A protein surface that mixes lysines and arginines with aromatic rings and exposed loop backbone poses an awkward chemical problem: a binder has to displace water from all of them and offer each something in return. That was the situation at this site on a SET domain-containing protein from Bacteroidota.

Target sequence: MLFNRNIDQPLHIEVRESLLHGRGVFAKSRIRKGVLIEQAPVIFLSKEEKETLRFTKIYHYYFLLGNPEKQTAFSFGYASFYNHSAEANAFYAFSRNRNTLNFYAYRTIEAGSEITINYNGKPNDKSEVYFPNSDEP

The starting minibinder had 94 residues, with two helices joined by an acidic loop: MSEKEKKELEEEEEELEERLENLINEFLNMVENFADVLLDDDDDDDDGDDDDDEEEEEDREELLQDFMDESGDYIEGFKEVIEELAKVRKLRKQ

The predicted pose of the binder on its target:
């Protein structure tokens, strides 16, 4: 019996140098609108554990997930490498059942194109951002 | 009840009301993201290939399941905040 809780490899993507910031996530093949790009596992941290990491580089790559109170999480896979765009072609959702961040194509992404999210939560949100998830030196 | 206690309850009620408003706004944003994709703006990306229809339908089902899962998470959040608000408002009526 297969449980629909397996996390599949993100075979359609790769990390490489980005023209936007440091490294980014890129489509290796065409990804159609609505397609699941990646399921990135997360690990939640207590407030004490988050404070312990405060002076480390990894501290700047956390996500705030869950309801009603947001909890600090770190995600594995490529989740922290998606760069921001005000005209993003992807978005993510938190799946409590799978304990993952699920990245979906917001519009079709051509092979070789960089996959971007909007750090304000909506793909076409034009609001200003700074880049806490960038590994830009 | 002392004036200090009345002020603390007032502040707690205000914090819970703000938290509820934030949950509502976040939920609307989440719904809009899923709706934008699920309502399928075909004019941009339809290449007319029928072989993709079956794979596309499976992807839509997965997306809908994630929408339902995240919606459930928000519904539980609404329940918790509303229950806490009701408790605080009941105490303030005394």
């Amino acid at each position: 019996m297969l449980f629909n809780r397996n996390i599949d490899q993100p075979l359609h993507i790769e990390v490489r140098e980005s023209l936007l910031h440091g490294r980014g996530v890129f489509a290796k093949s065409r990804i159609r609108k609505g397609v699941l790009i990646e399921q990135a596992p997360v690990i939640f941290l207590s407030k004490e554990e988050k404070e312990t990491l405060r002076f480390t580089k990894i501290y700047h790559y956390y996500f705030l997930l869950g309801n009603p109170e947001k909890q600090t999480a770190f995600s594995f896979g490529y989740a922290s490498f998606y760069n921001h765009s005000a005209e993003a072609n992807a978005f993510y959702a938190f799946s409590r059942n799978r304990n993952t961040l699920n990245f979906y194509a917001y519009r079709t992404i051509e092979a070789g194109s960089e996959i971007t999210i909007n750090y304000n939560g909506k793909p076409n949100d034009k609001s200003e951002v700074y880049f806490p998830n960038s590994d830009e030196p | 009840m002392s004036e200090k206690e009345k002020k603390e309850l007032e502040e707690e009620e205000e914090e819970l009301e703000e938290r509820l408003e934030n949950l509502i706004n976040e939920f609307l944003n989440m719904v809009e993201n899923f709706a934008d994709v699920l309502l399928d703006d075909d004019d941009d990306d339809d290449d007319g290939d029928d072989d993709d229809d079956e794979e596309e339908e499976e992807d839509r089902e997965e997306l809908l399941q994630d929408f339902m899962d995240e919606s459930g998470d928000y519904i539980e959040g609404f329940k918790e905040v509303i229950e806490e608000l009701a408790k605080v408002r009941k105490l303030r009526k005394q």

All structures and outcomes here were computed from models of the complex, and none was measured.

The first design made the mutation D42E in the binder's loop, where D42 had no consistent contact with the target. Predicted affinity afterward was about unchanged, so the starting design remained the current lead. E42 found no steady partner either, although elsewhere binder D36 gained a backbone hydrogen bond to target K33, and binder E62 bonded to target Q39 and the Y104 backbone. An extra methylene on an unengaged acid probably mattered little.

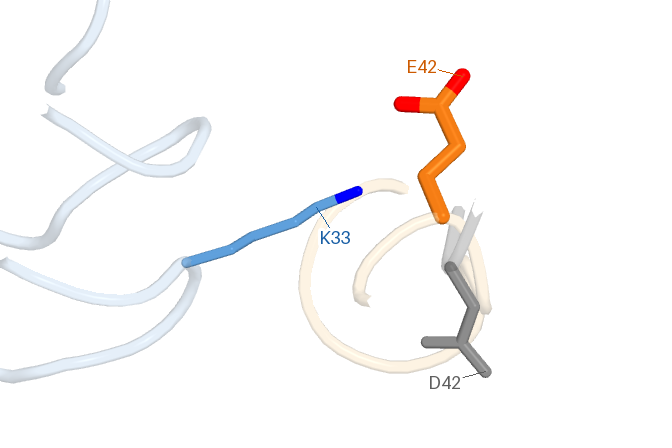
D42E is shown with target K33, with the old side chain in gray, the new one in orange and the target in blue. These views use one predicted model apiece and draw its polar contacts as dashes; the text goes by what most predictions agree on, which may be fewer bonds.

Next came F34V+D73E. In helix 1, F34 had packed against target F91 and A93, while in helix 2, D73 had hydrogen-bonded to target N67 and formed a salt bridge with R96. Against the current lead, this pair was predicted to win on binding by a wide margin, and both mutations were carried forward. The binder shifted, leaving V34 against target F91 alone, while E73 lay along target R96 and N97 and made a backbone hydrogen bond to R96. Binder N22 also reached target Q71, and binder E26 lost its salt bridge to target K70. A smaller hydrophobe and a longer acid may have let the helices settle better, but their contributions could not be separated.

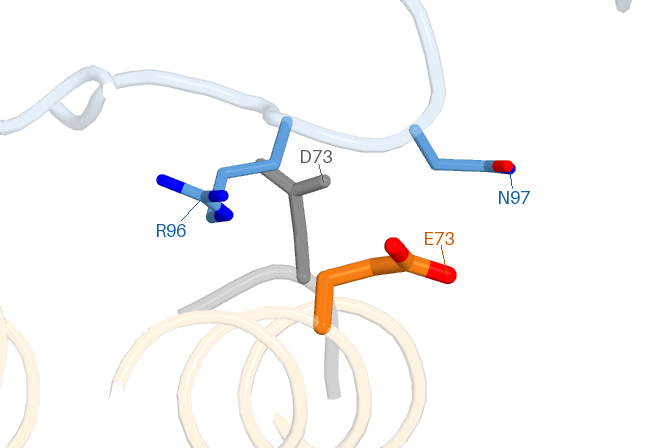
D73E is shown with target R96 and N97, with the old binder laid onto the new pose.

E26D+D36F changed two acids in helix 1. E26 had rested on target L65 and hydrogen-bonded to the G66 backbone, and D36 had both packed against and hydrogen-bonded to target Y106. This combination worsened modelled binding sharply and was dropped. The binder could not be placed reliably, so there were no new contacts to read. Aspartate may have been too short at 26, and phenylalanine could not replace the side-chain hydrogen bond at 36, but either mutation could have been responsible.

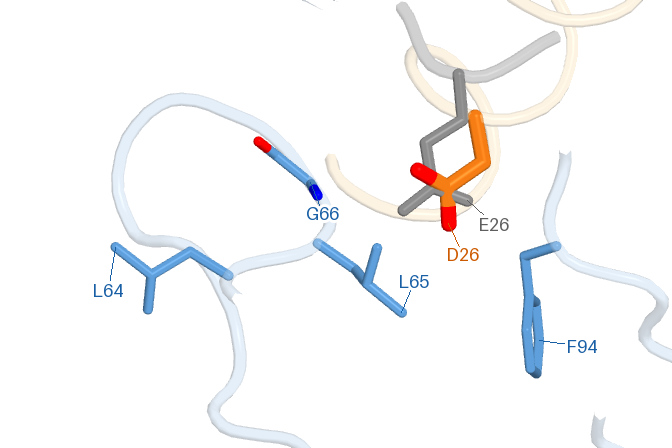
E26D is shown with target L64, L65, G66 and F94.

R19M+N22F moved earlier along helix 1. R19 had hydrogen-bonded to the backbone of target P68 and E69 while lying against both and Q71, and N22 had hydrogen-bonded to that same Q71. With these mutations, affinity was expected to stay put, and the lead was retained. M19 made no lasting contact, whereas F22 nestled against target F44, L65, G66, Q71 and F94. The new aromatic packing may have offset the loss of the arginine's interactions.

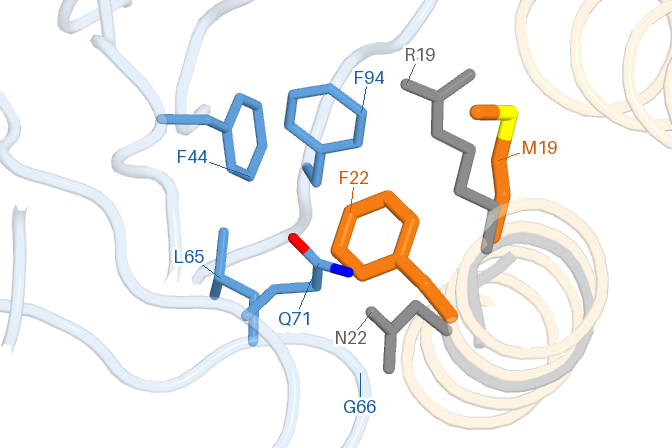
R19M+N22F is shown with target F44, L65, G66, Q71 and F94, with the old binder superimposed on the new pose.

V81S replaced a helix 2 valine that sat against target P68. With it applied, predicted binding was maintained, and the lead kept its valine. Serine only grazed the proline, while elsewhere binder N33 gained packing with target P123 and binder E55 with target R32. The small hydrophobic contact at 81 was probably either minor or easily compensated.

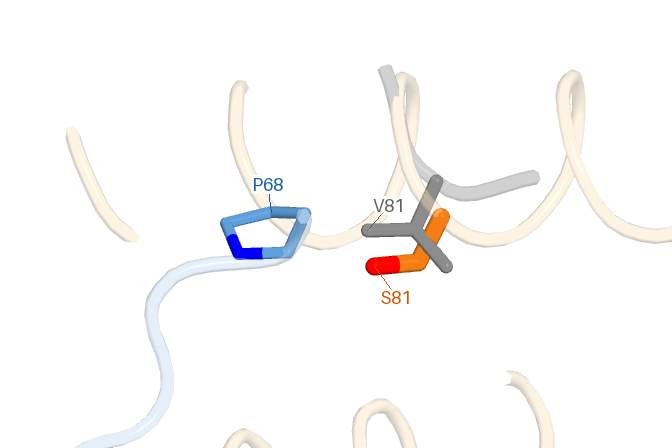
V81S is shown with target P68.

D42E was then tried on the F34V+D73E background, where D42 just brushed target K33. Computed affinity after the mutation was essentially the same, so it was not kept. E42 made equally slight contact with that lysine, suggesting that the extra reach bought nothing useful.

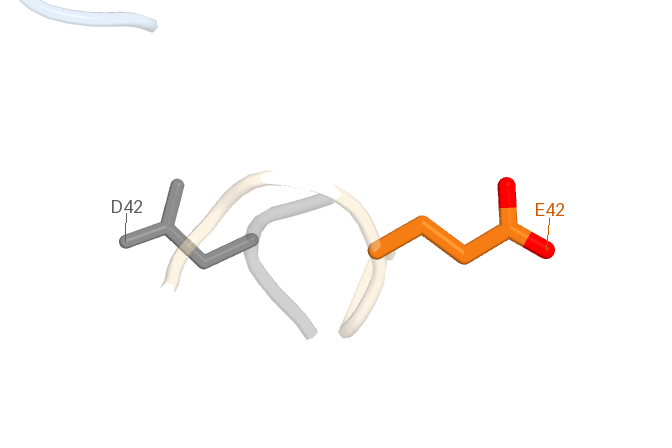
D42E is shown with the old binder laid onto the new pose and no target residue close enough to draw.

S2T altered the binder's N-terminal end, where serine had no regular partner on the target. Against the current lead it was a predicted tie, and S2 stayed. Threonine was likewise unengaged, so its added methyl group presumably had nothing on the target to bury against.

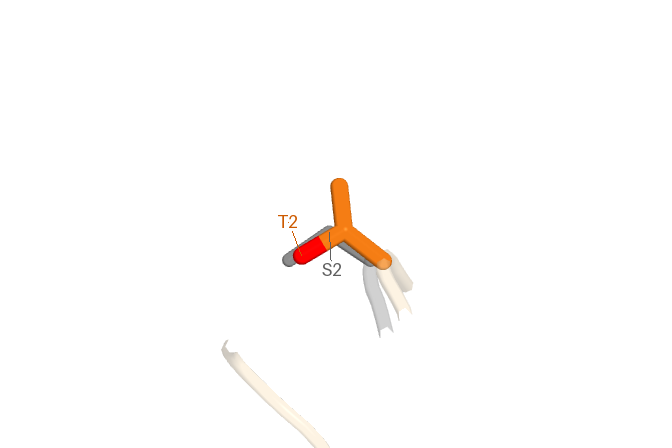
S2T is shown with no target residue near enough to draw.

D36I+Y74W changed both helices. D36 had supplied the hydrogen bond and packing to target Y106, and Y74 had leaned on target R96. The pair made predicted binding far worse and was discarded. No trustworthy arrangement of the complex emerged. Isoleucine lacks a side-chain hydrogen bond acceptor, and tryptophan may have been too bulky beside the arginine. As with D36F, losing the aspartate was a plausible cause, but the accompanying mutation prevented a firm assignment.

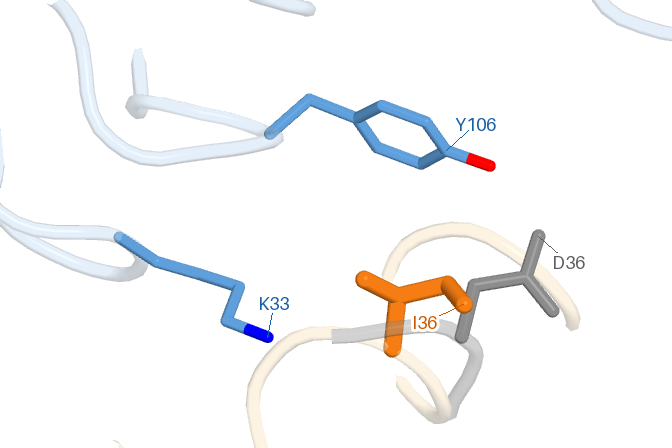
D36I is shown with target K33 and Y106.

E15Y+E80W put aromatic rings at the edges of the interface. In helix 1, E15 had only skimmed target K47, and in helix 2, E80 had marginal contact with target P68 and R96. Affinity was expected to fall steeply with this change, so the lead stood. Y15 found no stable partner, and W80 packed against target P68 in a shifted pose. Binder R19 lost its packing on target E69, binder N22 its bond to target Q71, and binder L23 its contact with target G66. Accommodating the rings may have disturbed helix 1, and removing two acids may have weakened attraction to this basic site.

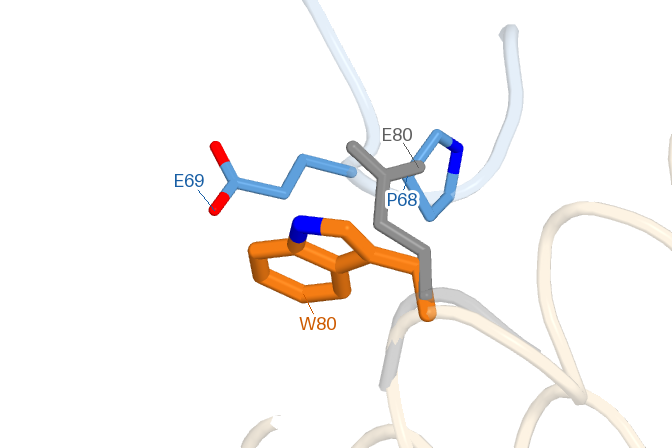
E80W is shown with target P68 and E69, with the old binder overlaid on the new pose.

E70F replaced a helix 2 glutamate that had packed against target S95 and hydrogen-bonded to it and to the R96 backbone. With this mutation applied, modelled binding was enhanced, and F34V+E70F+D73E became the current lead. F70 spread over target A93, F94, S95, N102 and Y104, all in strands. That surface probably suited a flat, nonpolar ring better than a carboxylate, which is costly to strip of water. The pose moved too: binder R19 and E26 formed salt bridges with target E69 and K70, respectively, while binder N22 let go of target Q71.

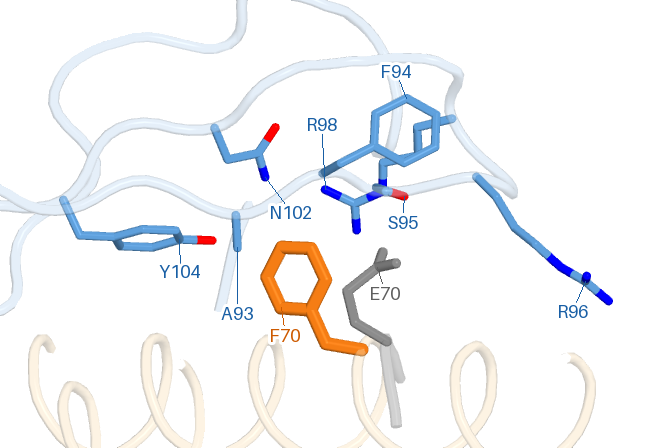
E70F is shown with target A93, F94, S95, R96, R98, N102 and Y104.

N33V+Q65A followed. N33 in helix 1 had touched target F91 and hydrogen-bonded to the G121 backbone, whereas Q65 in helix 2 had no persistent target contact. Predicted affinity after both mutations was about level with the lead, and neither was adopted. V33 gave up the hydrogen bond but packed among target F91, Y106, K122 and P123, and A65 remained uninvolved. This looked like an even exchange of polar bonding for nonpolar contact.

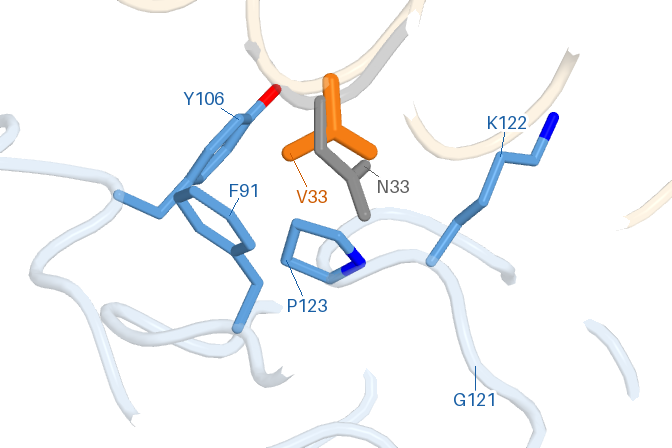
N33V is shown with target F91, Y106, G121, K122 and P123.

D42E came up again, now in a lead where D42 formed a salt bridge with target R107. Against that lead, it tied on computed binding and was left behind. E42 held no steady contact, so the salt bridge had disappeared at no evident cost. An exposed ion pair on a presumably mobile loop may have been worth little.

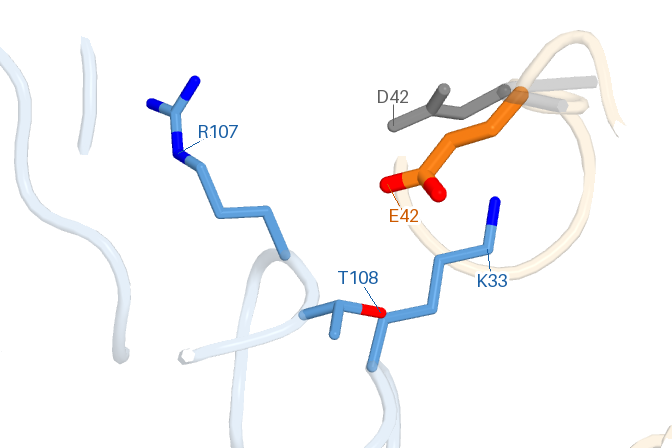
D42E is shown with target K33, R107 and T108.

D40W+L63Y introduced two large aromatics. Loop residue D40 had held target K33 through a salt bridge and a backbone hydrogen bond, and L63 in helix 2 had packed against target Y104. Together the mutations greatly worsened predicted binding and were rejected. The model gave no dependable binding position. Loss of the charge pair or crowding by the larger tyrosine could have explained this, though neither was tested alone.

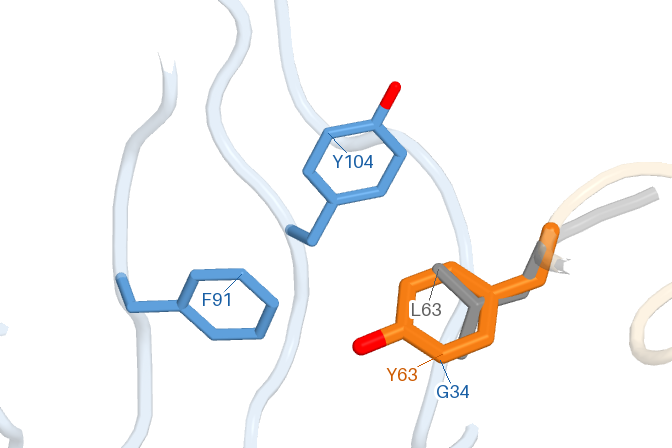
L63Y is shown with target G34, F91 and Y104.

V34T exchanged a methyl for a hydroxyl on the binder valine that rested against target F91. Affinity was predicted to drop a long way, so V34 was retained. T34 no longer made steady contact with the target. The changes extended to helix 2, where E73 lost hydrogen bonds to target N67 and S95 while gaining a salt bridge to R96, and binder D69 lost its salt bridge to target R98. Because threonine and valine are nearly the same size, the likely problem was polarity next to the target's phenyl ring.

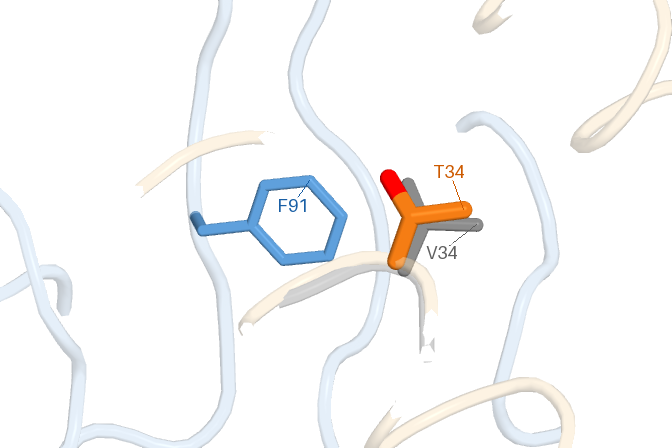
V34T is shown with target F91.

E73R reversed a charge in helix 2. E73 had packed along target S95, R96 and N97, with hydrogen bonds to S95, N97 and the backbone of R96 and N97, plus one from its own backbone to target N67. With arginine in place, modelled binding was much reduced, and the lead was unchanged. R73 kept only packing against target R96, and the salt bridges from binder D69 and E80 to target R98 and R96 vanished. Arginine could not accept the hydrogen bonds that glutamate had, and it was probably repelled by this basic loop.

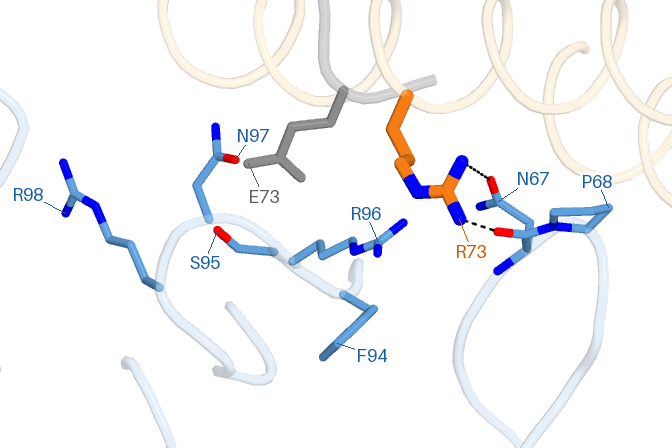
E73R is shown with target N67, P68, F94, S95, R96, N97 and R98.

V34K+E73D put a charge on the binder position that had touched target F91 and shortened the acid that had bonded along target S95 to N97. Computed affinity afterward was far lower, and the design was set aside. Its placement was too uncertain to assign contacts. Lysine beside the target's ring would have fitted the polarity problem suggested by V34T, and aspartate may have lacked glutamate's reach, but the individual costs remained unknown.

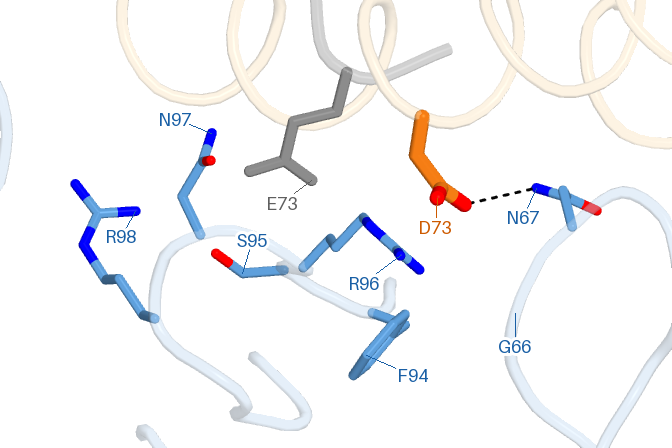
E73D is shown with target G66, N67, F94, S95, R96, N97 and R98.

The best design overall was therefore F34V+E70F+D73E, which had a confidently modelled interface and was predicted to bind far better than the starting design.

Final sequence: MSEKEKKELEEEEEELEERLENLINEFLNMVENVADVLLDDDDDDDDGDDDDDEEEEEDREELLQDFMDFSGEYIEGFKEVIEELAKVRKLRKQ

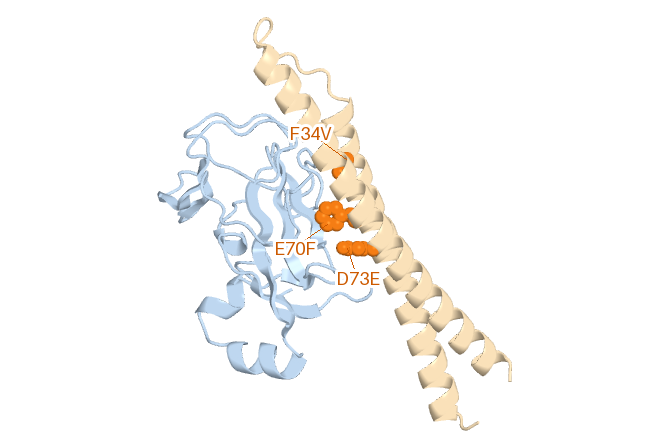
The whole final complex is shown with the target in pale blue, the binder in pale orange and the side chains changed by F34V+E70F+D73E as orange spheres.

For this target, the predictions favored an interface carried by binder positions 34, 70 and 73. They preferred a compact, nonpolar side chain at 34 against target F91, an aromatic ring at 70 across the target's strands around A93 and Y104, and a glutamate at 73 to hydrogen-bond along target S95 to N97. Single mutations supported each choice, although valine over phenylalanine at 34 and glutamate over aspartate at 73 were never isolated. They also favored keeping binder D36 against target Y106, binder D40 against target K33 and binder L63 against target Y104, on the weaker evidence of paired mutations.

Binder positions 2, 42 and 81 tolerated the substitutions tried, as did the pairs 19 and 22, and 33 and 65, without predicted gain. What the predictions disfavored was polarity or charge at 34, positive charge at 73 beside the target's arginines, and combinations that traded the binder's acids at 15, 36, 40 or 80 for bulky hydrophobic side chains.